# Antibody substitutions against ribosomal protein bL28

The target was large ribosomal subunit protein bL28: MSRVCEITGKSPMTGNNVSHSQRHTKRRFLPNLQEKSMFSETLNRMVSLRLSTNAMRTIDKFGGFDAFMLNVKNRNTETFSTAAKRLRKLVIKKSSEEN

The starting antibody Fv, numbered sequentially along each chain, was: VH: EVQLVQSGAEVKKPGSSVKVSCKASGGTLSGHAVSWVRQAPGQGLEWMGGIYVGVGKANYAQKFQGRVTITADESTSTAYMELSSLRSEDTAVYYCARHAYGSYTYLDSWGQGTLVTVSS VL: NFMLTQPHSVSESPGKTVTISCTRSSGSIRSGYVYWYQQRPGSAPTTVIYRNDKRPSGVPDRFSGSIDSSSNSASLTISGLKTEDEADYYCQSSPRSRLFLVFGGGTKLTVL

The predicted pose of the binder on its target:
Amino acid sequence: MSRVCEITGKSPMTGNNVSHSQRHTKRRFLPNLQEKSMFSETLNRMVSLRLSTNAMRTIDKFGGFDAFMLNVKNRNTETFSTAAKRLRKLVIKKSSEEN
Amino acid sequence: EVQLVQSGAEVKKPGSSVKVSCKASGGTLSGHAVSWVRQAPGQGLEWMGGIYVGVGKANYAQKFQGRVTITADESTSTAYMELSSLRSEDTAVYYCARHAYGSYTYLDSWGQGTLVTVSS
Amino acid sequence: NFMLTQPHSVSESPGKTVTISCTRSSGSIRSGYVYWYQQRPGSAPTTVIYRNDKRPSGVPDRFSGSIDSSSNSASLTISGLKTEDEADYYCQSSPRSRLFLVFGGGTKLTVL
């Protein structure tokens, strides 16, 4: 079973450099994964994704989940999980229904 | 609780520009948008524009497009609104308001307002 | 885009109930959330209703919001009116998925 960030596709084991084995010298650049619940105004419900700290900062930089999903470039969605891609399609679809 | 503190009142001549600042204290602008809303004497609230602070992407009401510039500095938790080519009808109180975290619709905090008077 | 239309003024006696309407000109009122703000003279607005019908902490439960799809409108209802409720009230909504706010023209509530 693989635990990966649903936005970046990275896992605790992906891209590891040779690390110091001693516990007190742990200097890891790998993301800490958290299950993050976010309210989507566009979908009118809570959505939940497993996210690294870096992915959470990126979503914040865009101004939240909805703004992120609408404004992220298509080429940058290649690393999204199946669930994240599905949520993006739903946000885009729902945003266009106002027409 | 977050407080939005705006720059002080200004008196301007027609044709000049004004830049109003809005600083968040007791809180952050990370993950928030900021809107600018004005109110002429005896009139209602009028949205001018807003900005996603992190990426610096601004949207403007059509009426102000070309005259208003909204910017933000996430590191200082400060948003700015600059209105150029001032006219007497631009005399108003200018409010900044912070959107709730991750929201493009909900204003959860308002600044105290900045009176801008445009007179010849 | 759309407009939000409110009555210019409403009045009612202390202890009674008043309803302030907010009608959307085009597209469905349900396409975006509706917010209500109270503004006293000389003060910044404060939120009394968010996301159609929810109250922020500290807002009395005599303030309520509702949506009516058939009339394409939102309503703010204030029961048990108090003299301190005398203020201007604004509705606000947004198009879906855009950082863009539309305010109603405002309603002056007089408590006689």

Every structure and change in binding here was predicted by computer, and none was measured.

1. If I had to sum up heavy K57G + heavy G102A + light R51H + light R96G, the prediction would be "far worse". In the starting parent, heavy K57 hydrogen-bonded to target N71, light R51 lay against target F39, and light R96 engaged target T42, K94, S95 and E98. The new design could not be placed reliably on the target, so its contacts offered no explanation.

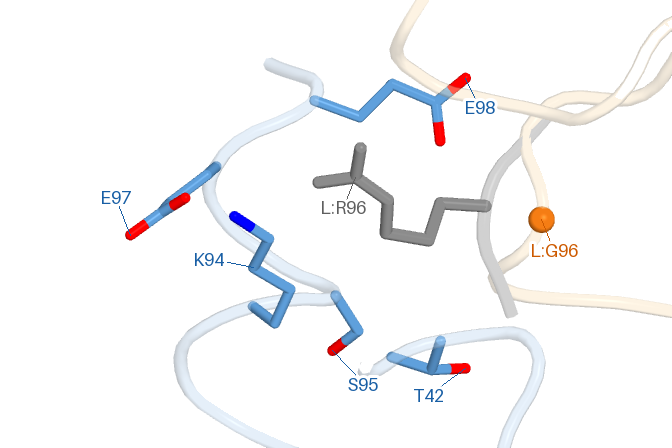
Light R96G is overlaid on the parent's pose near target T42, K94, S95 and E98, with the old side chain gray, the new orange and the target blue. These views use one predicted model apiece and draw its polar contacts as dashes; the discussion ignores those that don't recur across predictions.

2. Let's talk about heavy Y101F + light S94R + light P95L + light S97T. It badly hurt predicted binding and was dropped. Phenylalanine lacked the hydroxyl of heavy Y101, which had hydrogen-bonded to target D60, and light S97 had bonded to target T42. Disturbing those bonds may have mattered, but again no trustworthy pose emerged.

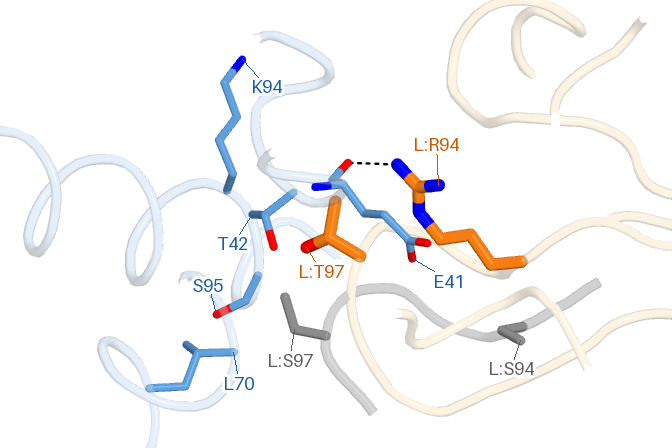
Light S97T and light S94R are shown with target E41, T42 and S95.

3. After heavy K57I + heavy S103Y + light Y33N + light P95D, the modelled grip was much looser than the parent's, and the pose changed. Heavy I57 now met target I92 and S95, while heavy Y103 lay against target K61 instead of bonding to target E41. Light N33 lost steady contact, and light D95 sat near target E41, probably repelling it. The parent stayed.

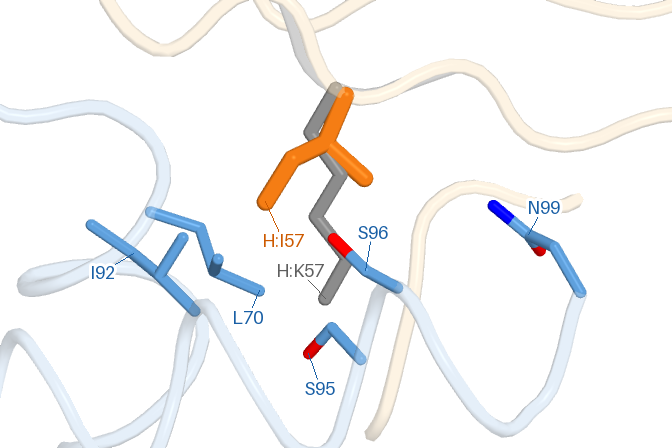
Heavy K57I appears near target I92 and S95, with the parent overlaid on this design's pose.

4. Relative to the parent, heavy Y52Q + heavy V55I + light S31Y + light P95L made a better predicted binder, which became the new parent. In CDR-H2, heavy Q52 traded packing against target G63 and A67 for a hydrogen bond to the target F62 backbone. Heavy I55 stayed against target K61 and F62, though without valine's backbone bond. Light Y31 covered target E97 as well as E98, which light L95 only grazed. Meanwhile, heavy G102 gained a backbone bond to target G63, and heavy Y104 shifted from target T42 and D66 toward A67 and N71. No single substitution could claim the gain.

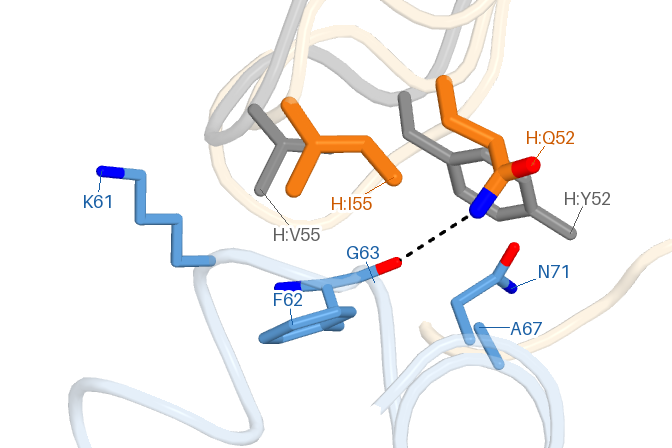
Heavy V55I and heavy Y52Q are shown with target K61, F62, G63 and A67.

5. Summed up briefly, heavy T105D + light Y35F was predicted to be far worse, and was discarded. Heavy T105 in CDR-H3 had hydrogen-bonded to target E41; aspartate instead put a negative charge beside that carboxylate. Heavy S103 and Y104 lost their bonds to it too. Repulsion seemed the likely cause, although light F35 also gave up a faint contact there.

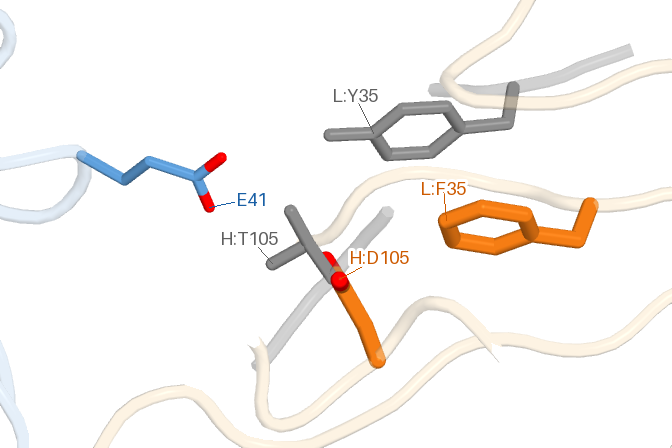
Heavy T105D and light Y35F are shown with target E41.

6. Let's turn to heavy G102I. It hurt modelled binding and was not kept. This CDR-H3 glycine had bonded backbone to backbone with target G63. Isoleucine rested against target G64 instead, and heavy T105 lost its packing against target E41. A branched side chain probably kept the backbones from approaching closely.

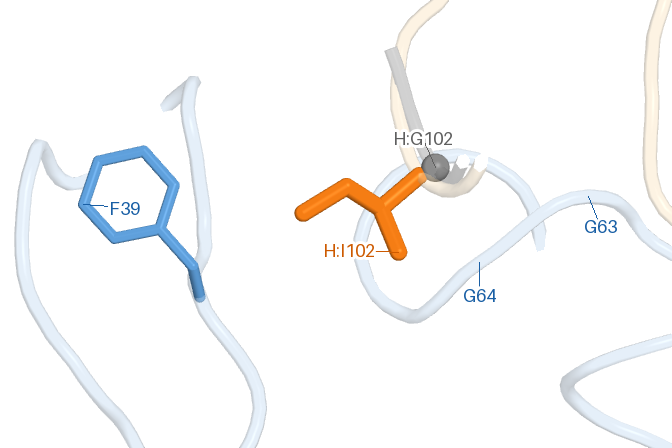
Heavy G102I is shown with target F39, G63 and G64.

7. After heavy G54L, the binder was predicted to hold on far more loosely, so the parent remained. Leucine pressed against target K61, which glycine had only brushed, but neighbouring heavy I55 lost that contact. Light R96 also lost contacts with target K94 and S95. Bulk in this part of CDR-H2 apparently unsettled the wider interface.

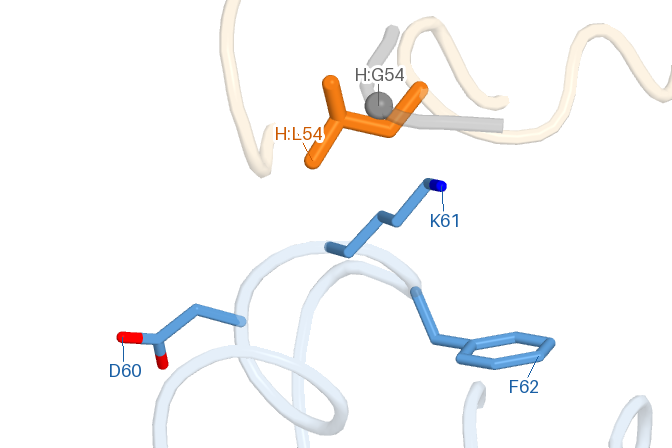
Heavy G54L is shown with target D60, K61 and F62.

8. Compared with the parent, heavy K57L + light Y33F gave a better computed binder and was carried forward. Heavy L57 gave up the hydrogen bond to target N71. Light F33 in CDR-L1 lost tyrosine's bond to target N44 but nestled against target F39, E41 and N44, while heavy Q52 gained packing against target F62. Closer packing may have outweighed the lost bonds, though neither substitution was tested alone.

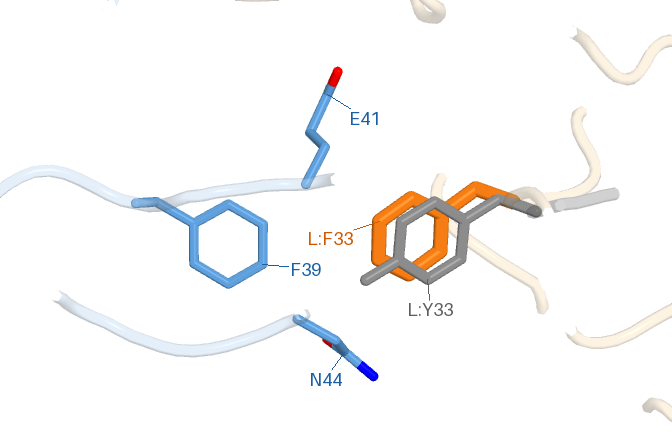
Light Y33F is shown with target F39, E41 and N44.

9. My short summary of heavy T105L + heavy Y106L + light S28N + light L95D would be "much weaker predicted binding", and the parent stood. Heavy L105 still touched target E41 but had no hydroxyl to bond with it; a new bond from light Y35 apparently did not compensate. Light D95 loosened leucine's contact with target E98, an unpromising partner for another acid. The other substituted positions made no steady contact before or after.

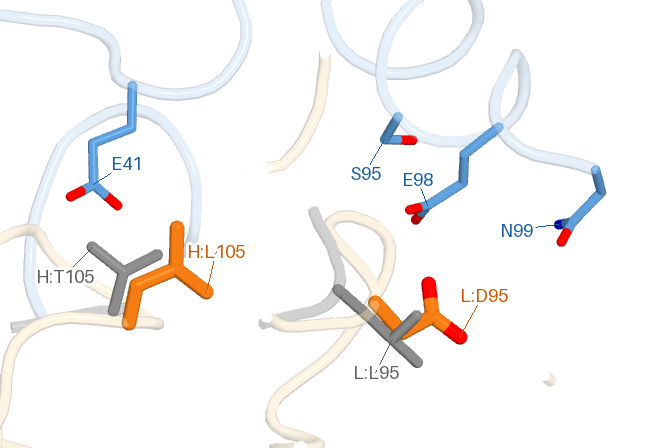
Heavy T105L and light L95D are shown with target E41, S95 and E98.

10. Let's consider heavy G54A + light F33M. It sharply reduced predicted binding and was set aside. Alanine leaned on target K61, and heavy Q52 lost its packing against target F62. Methionine kept the ring's contacts with target F39 and N44, but not E41. Crowding in CDR-H2, loss of the flat ring, or both could have been responsible.

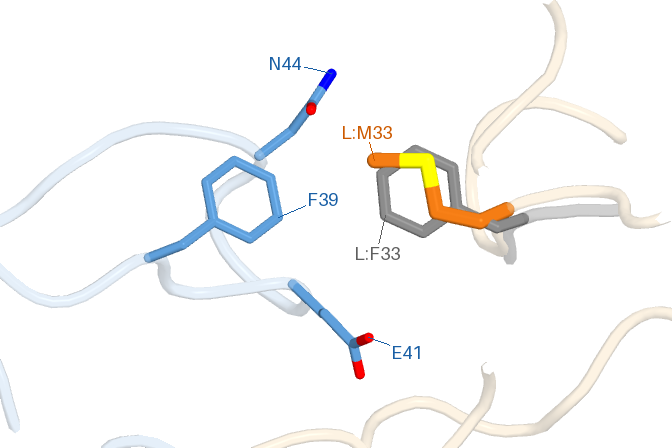
Light F33M is shown with target F39, E41 and N44.

11. After heavy Y104Q, the binder was expected to hold the target more tightly, and this design became the parent. Glutamine kept the backbone hydrogen bond to target E41 and the contact with target A67, but dropped tyrosine's bond to target N71. Light R96 gained packing against target K94, while heavy Q52 let go of target F62, and light S97 of target S95. The gain belonged to this substitution, but the contacts did not readily explain it.

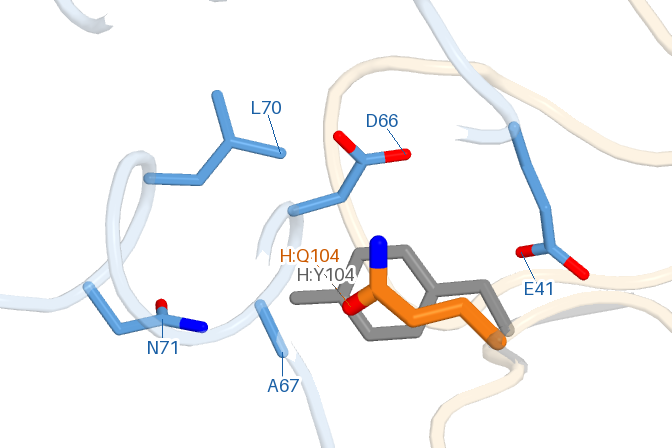
Heavy Y104Q is shown with target E41, A67 and N71.

12. Relative to the parent, heavy G31Y made a roughly equivalent binder in the prediction, and was not adopted. This CDR-H1 glycine had skimmed target D60 and G63, whereas tyrosine lay against target D60 and K61. Extra contact brought no clear benefit here.

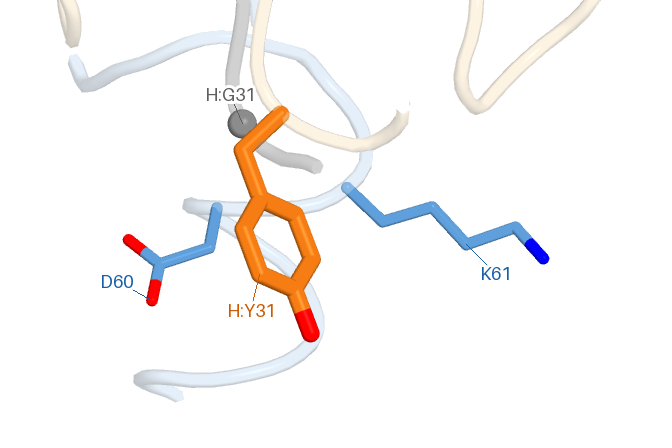
Heavy G31Y is shown with target D60 and K61.

13. If I had to put the prediction for light R96N in a word, it'd be "neutral". Asparagine in CDR-L3 lost arginine's contacts with target K94 and picked up target T42, while keeping the contact with target S95 and the backbone bond to target E98. The long, positive side chain thus seemed dispensable, although the parent retained it.

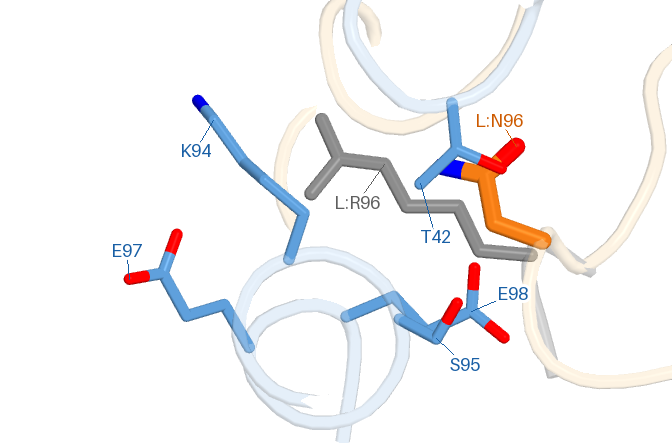
Light R96N is shown with target T42, K94, S95 and E98.

14. Let's look at heavy I55T. It weakened computed binding, so isoleucine stayed. Both residues sat against target K61 and F62, and heavy Q52 even regained contact with the latter, so lost contacts did not explain the result. Perhaps the smaller, polar threonine was a poorer match for a phenyl ring and lysine's hydrocarbon stem.

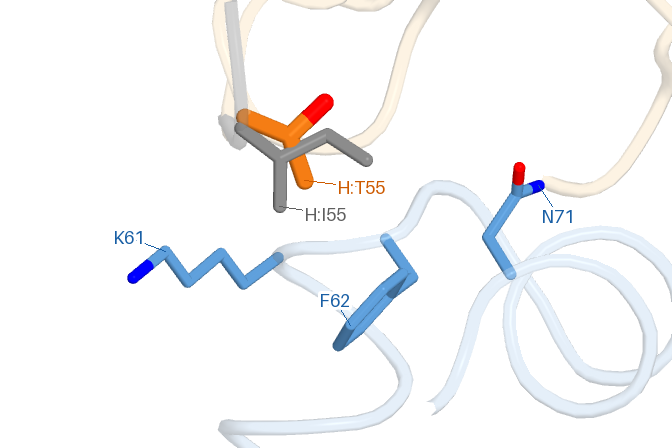
Heavy I55T is shown with target K61, F62 and N71.

15. After heavy L29F + heavy Q104L + light Y31R + light F33N, the predicted hold was far looser, and the parent was kept. Heavy L104 still met target A67 but lost the backbone bond to target E41. Light N33 merely grazed that glutamate and left target F39 and N44. Light R31 stayed against target E97 and E98, yet the latter lost its salt bridge with light R24 and its contact with light L95. Heavy position 29 had no steady contact either way. The damage may have been shared among several sites.

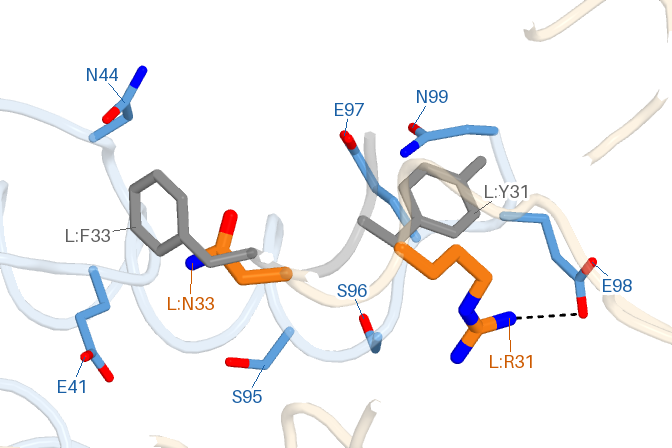
Light Y31R and light F33N are shown with target E41, N44, E97 and E98.

16. Set against the parent, heavy G54W + light Y31S made a much poorer predicted binder and was dropped. Tryptophan lay across target K61 and F62, and heavy I55 lost target K61, just as with heavy G54L. Serine only brushed target E98 where tyrosine had covered target E97 and E98, and the light R24 salt bridge disappeared. Either substitution could have contributed.

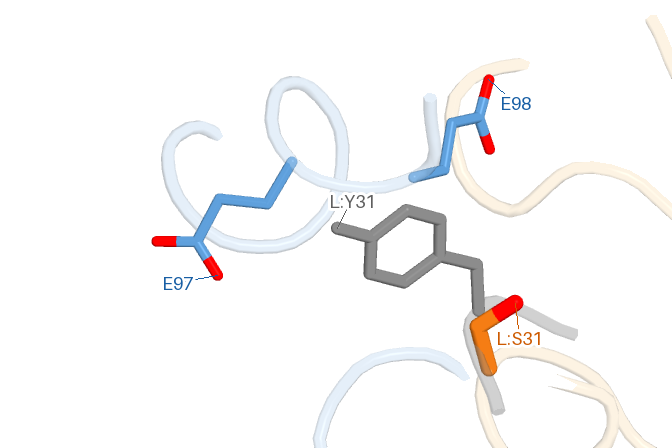
Light Y31S is shown with target E97 and E98.

The best overall was design 11, predicted to bind far better than the start. It carried heavy Y52Q + V55I + K57L + Y104Q and light S31Y + Y33F + P95L, and its interface was modelled with confidence.

Its sequence was: VH: EVQLVQSGAEVKKPGSSVKVSCKASGGTLSGHAVSWVRQAPGQGLEWMGGIQVGIGLANYAQKFQGRVTITADESTSTAYMELSSLRSEDTAVYYCARHAYGSQTYLDSWGQGTLVTVSS VL: NFMLTQPHSVSESPGKTVTISCTRSSGSIRYGFVYWYQQRPGSAPTTVIYRNDKRPSGVPDRFSGSIDSSSNSASLTISGLKTEDEADYYCQSSLRSRLFLVFGGGTKLTVL

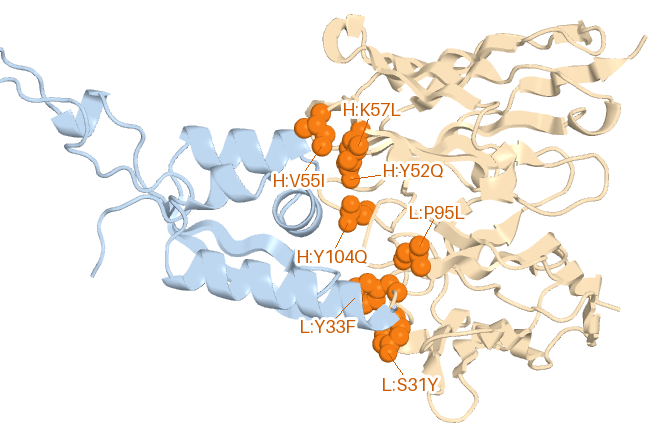
The whole final complex shows the target in pale blue, the binder in pale orange and the side chains that differ from the start as orange spheres.

So what did this target want? The predictions favored hydrogen-bond donors around target E41: the small hydroxyl residues heavy S103 and T105, and the backbone of heavy 104, where glutamine outperformed tyrosine. They favored hydrophobic side chains nearby, with light F33 against target F39, E41 and N44, and heavy I55 against target K61 and F62. Heavy Y101 at target D60 and light R51 at target F39 also carried the interface, though neither was varied alone. Around target E98, the favored design offered the ring of light Y31, the aliphatic light L95, the positive charge of light R24 and the backbone of light 96, where arginine and asparagine served about equally.

The predictions also favored keeping glycine at heavy 54 and 102, and avoiding polar threonine at heavy 55. Less certainly, since the evidence came from combined substitutions, they argued against acids near target E41 or E98, against losing the hydroxyl at heavy 105, and against removing the rings at light 31 and 33.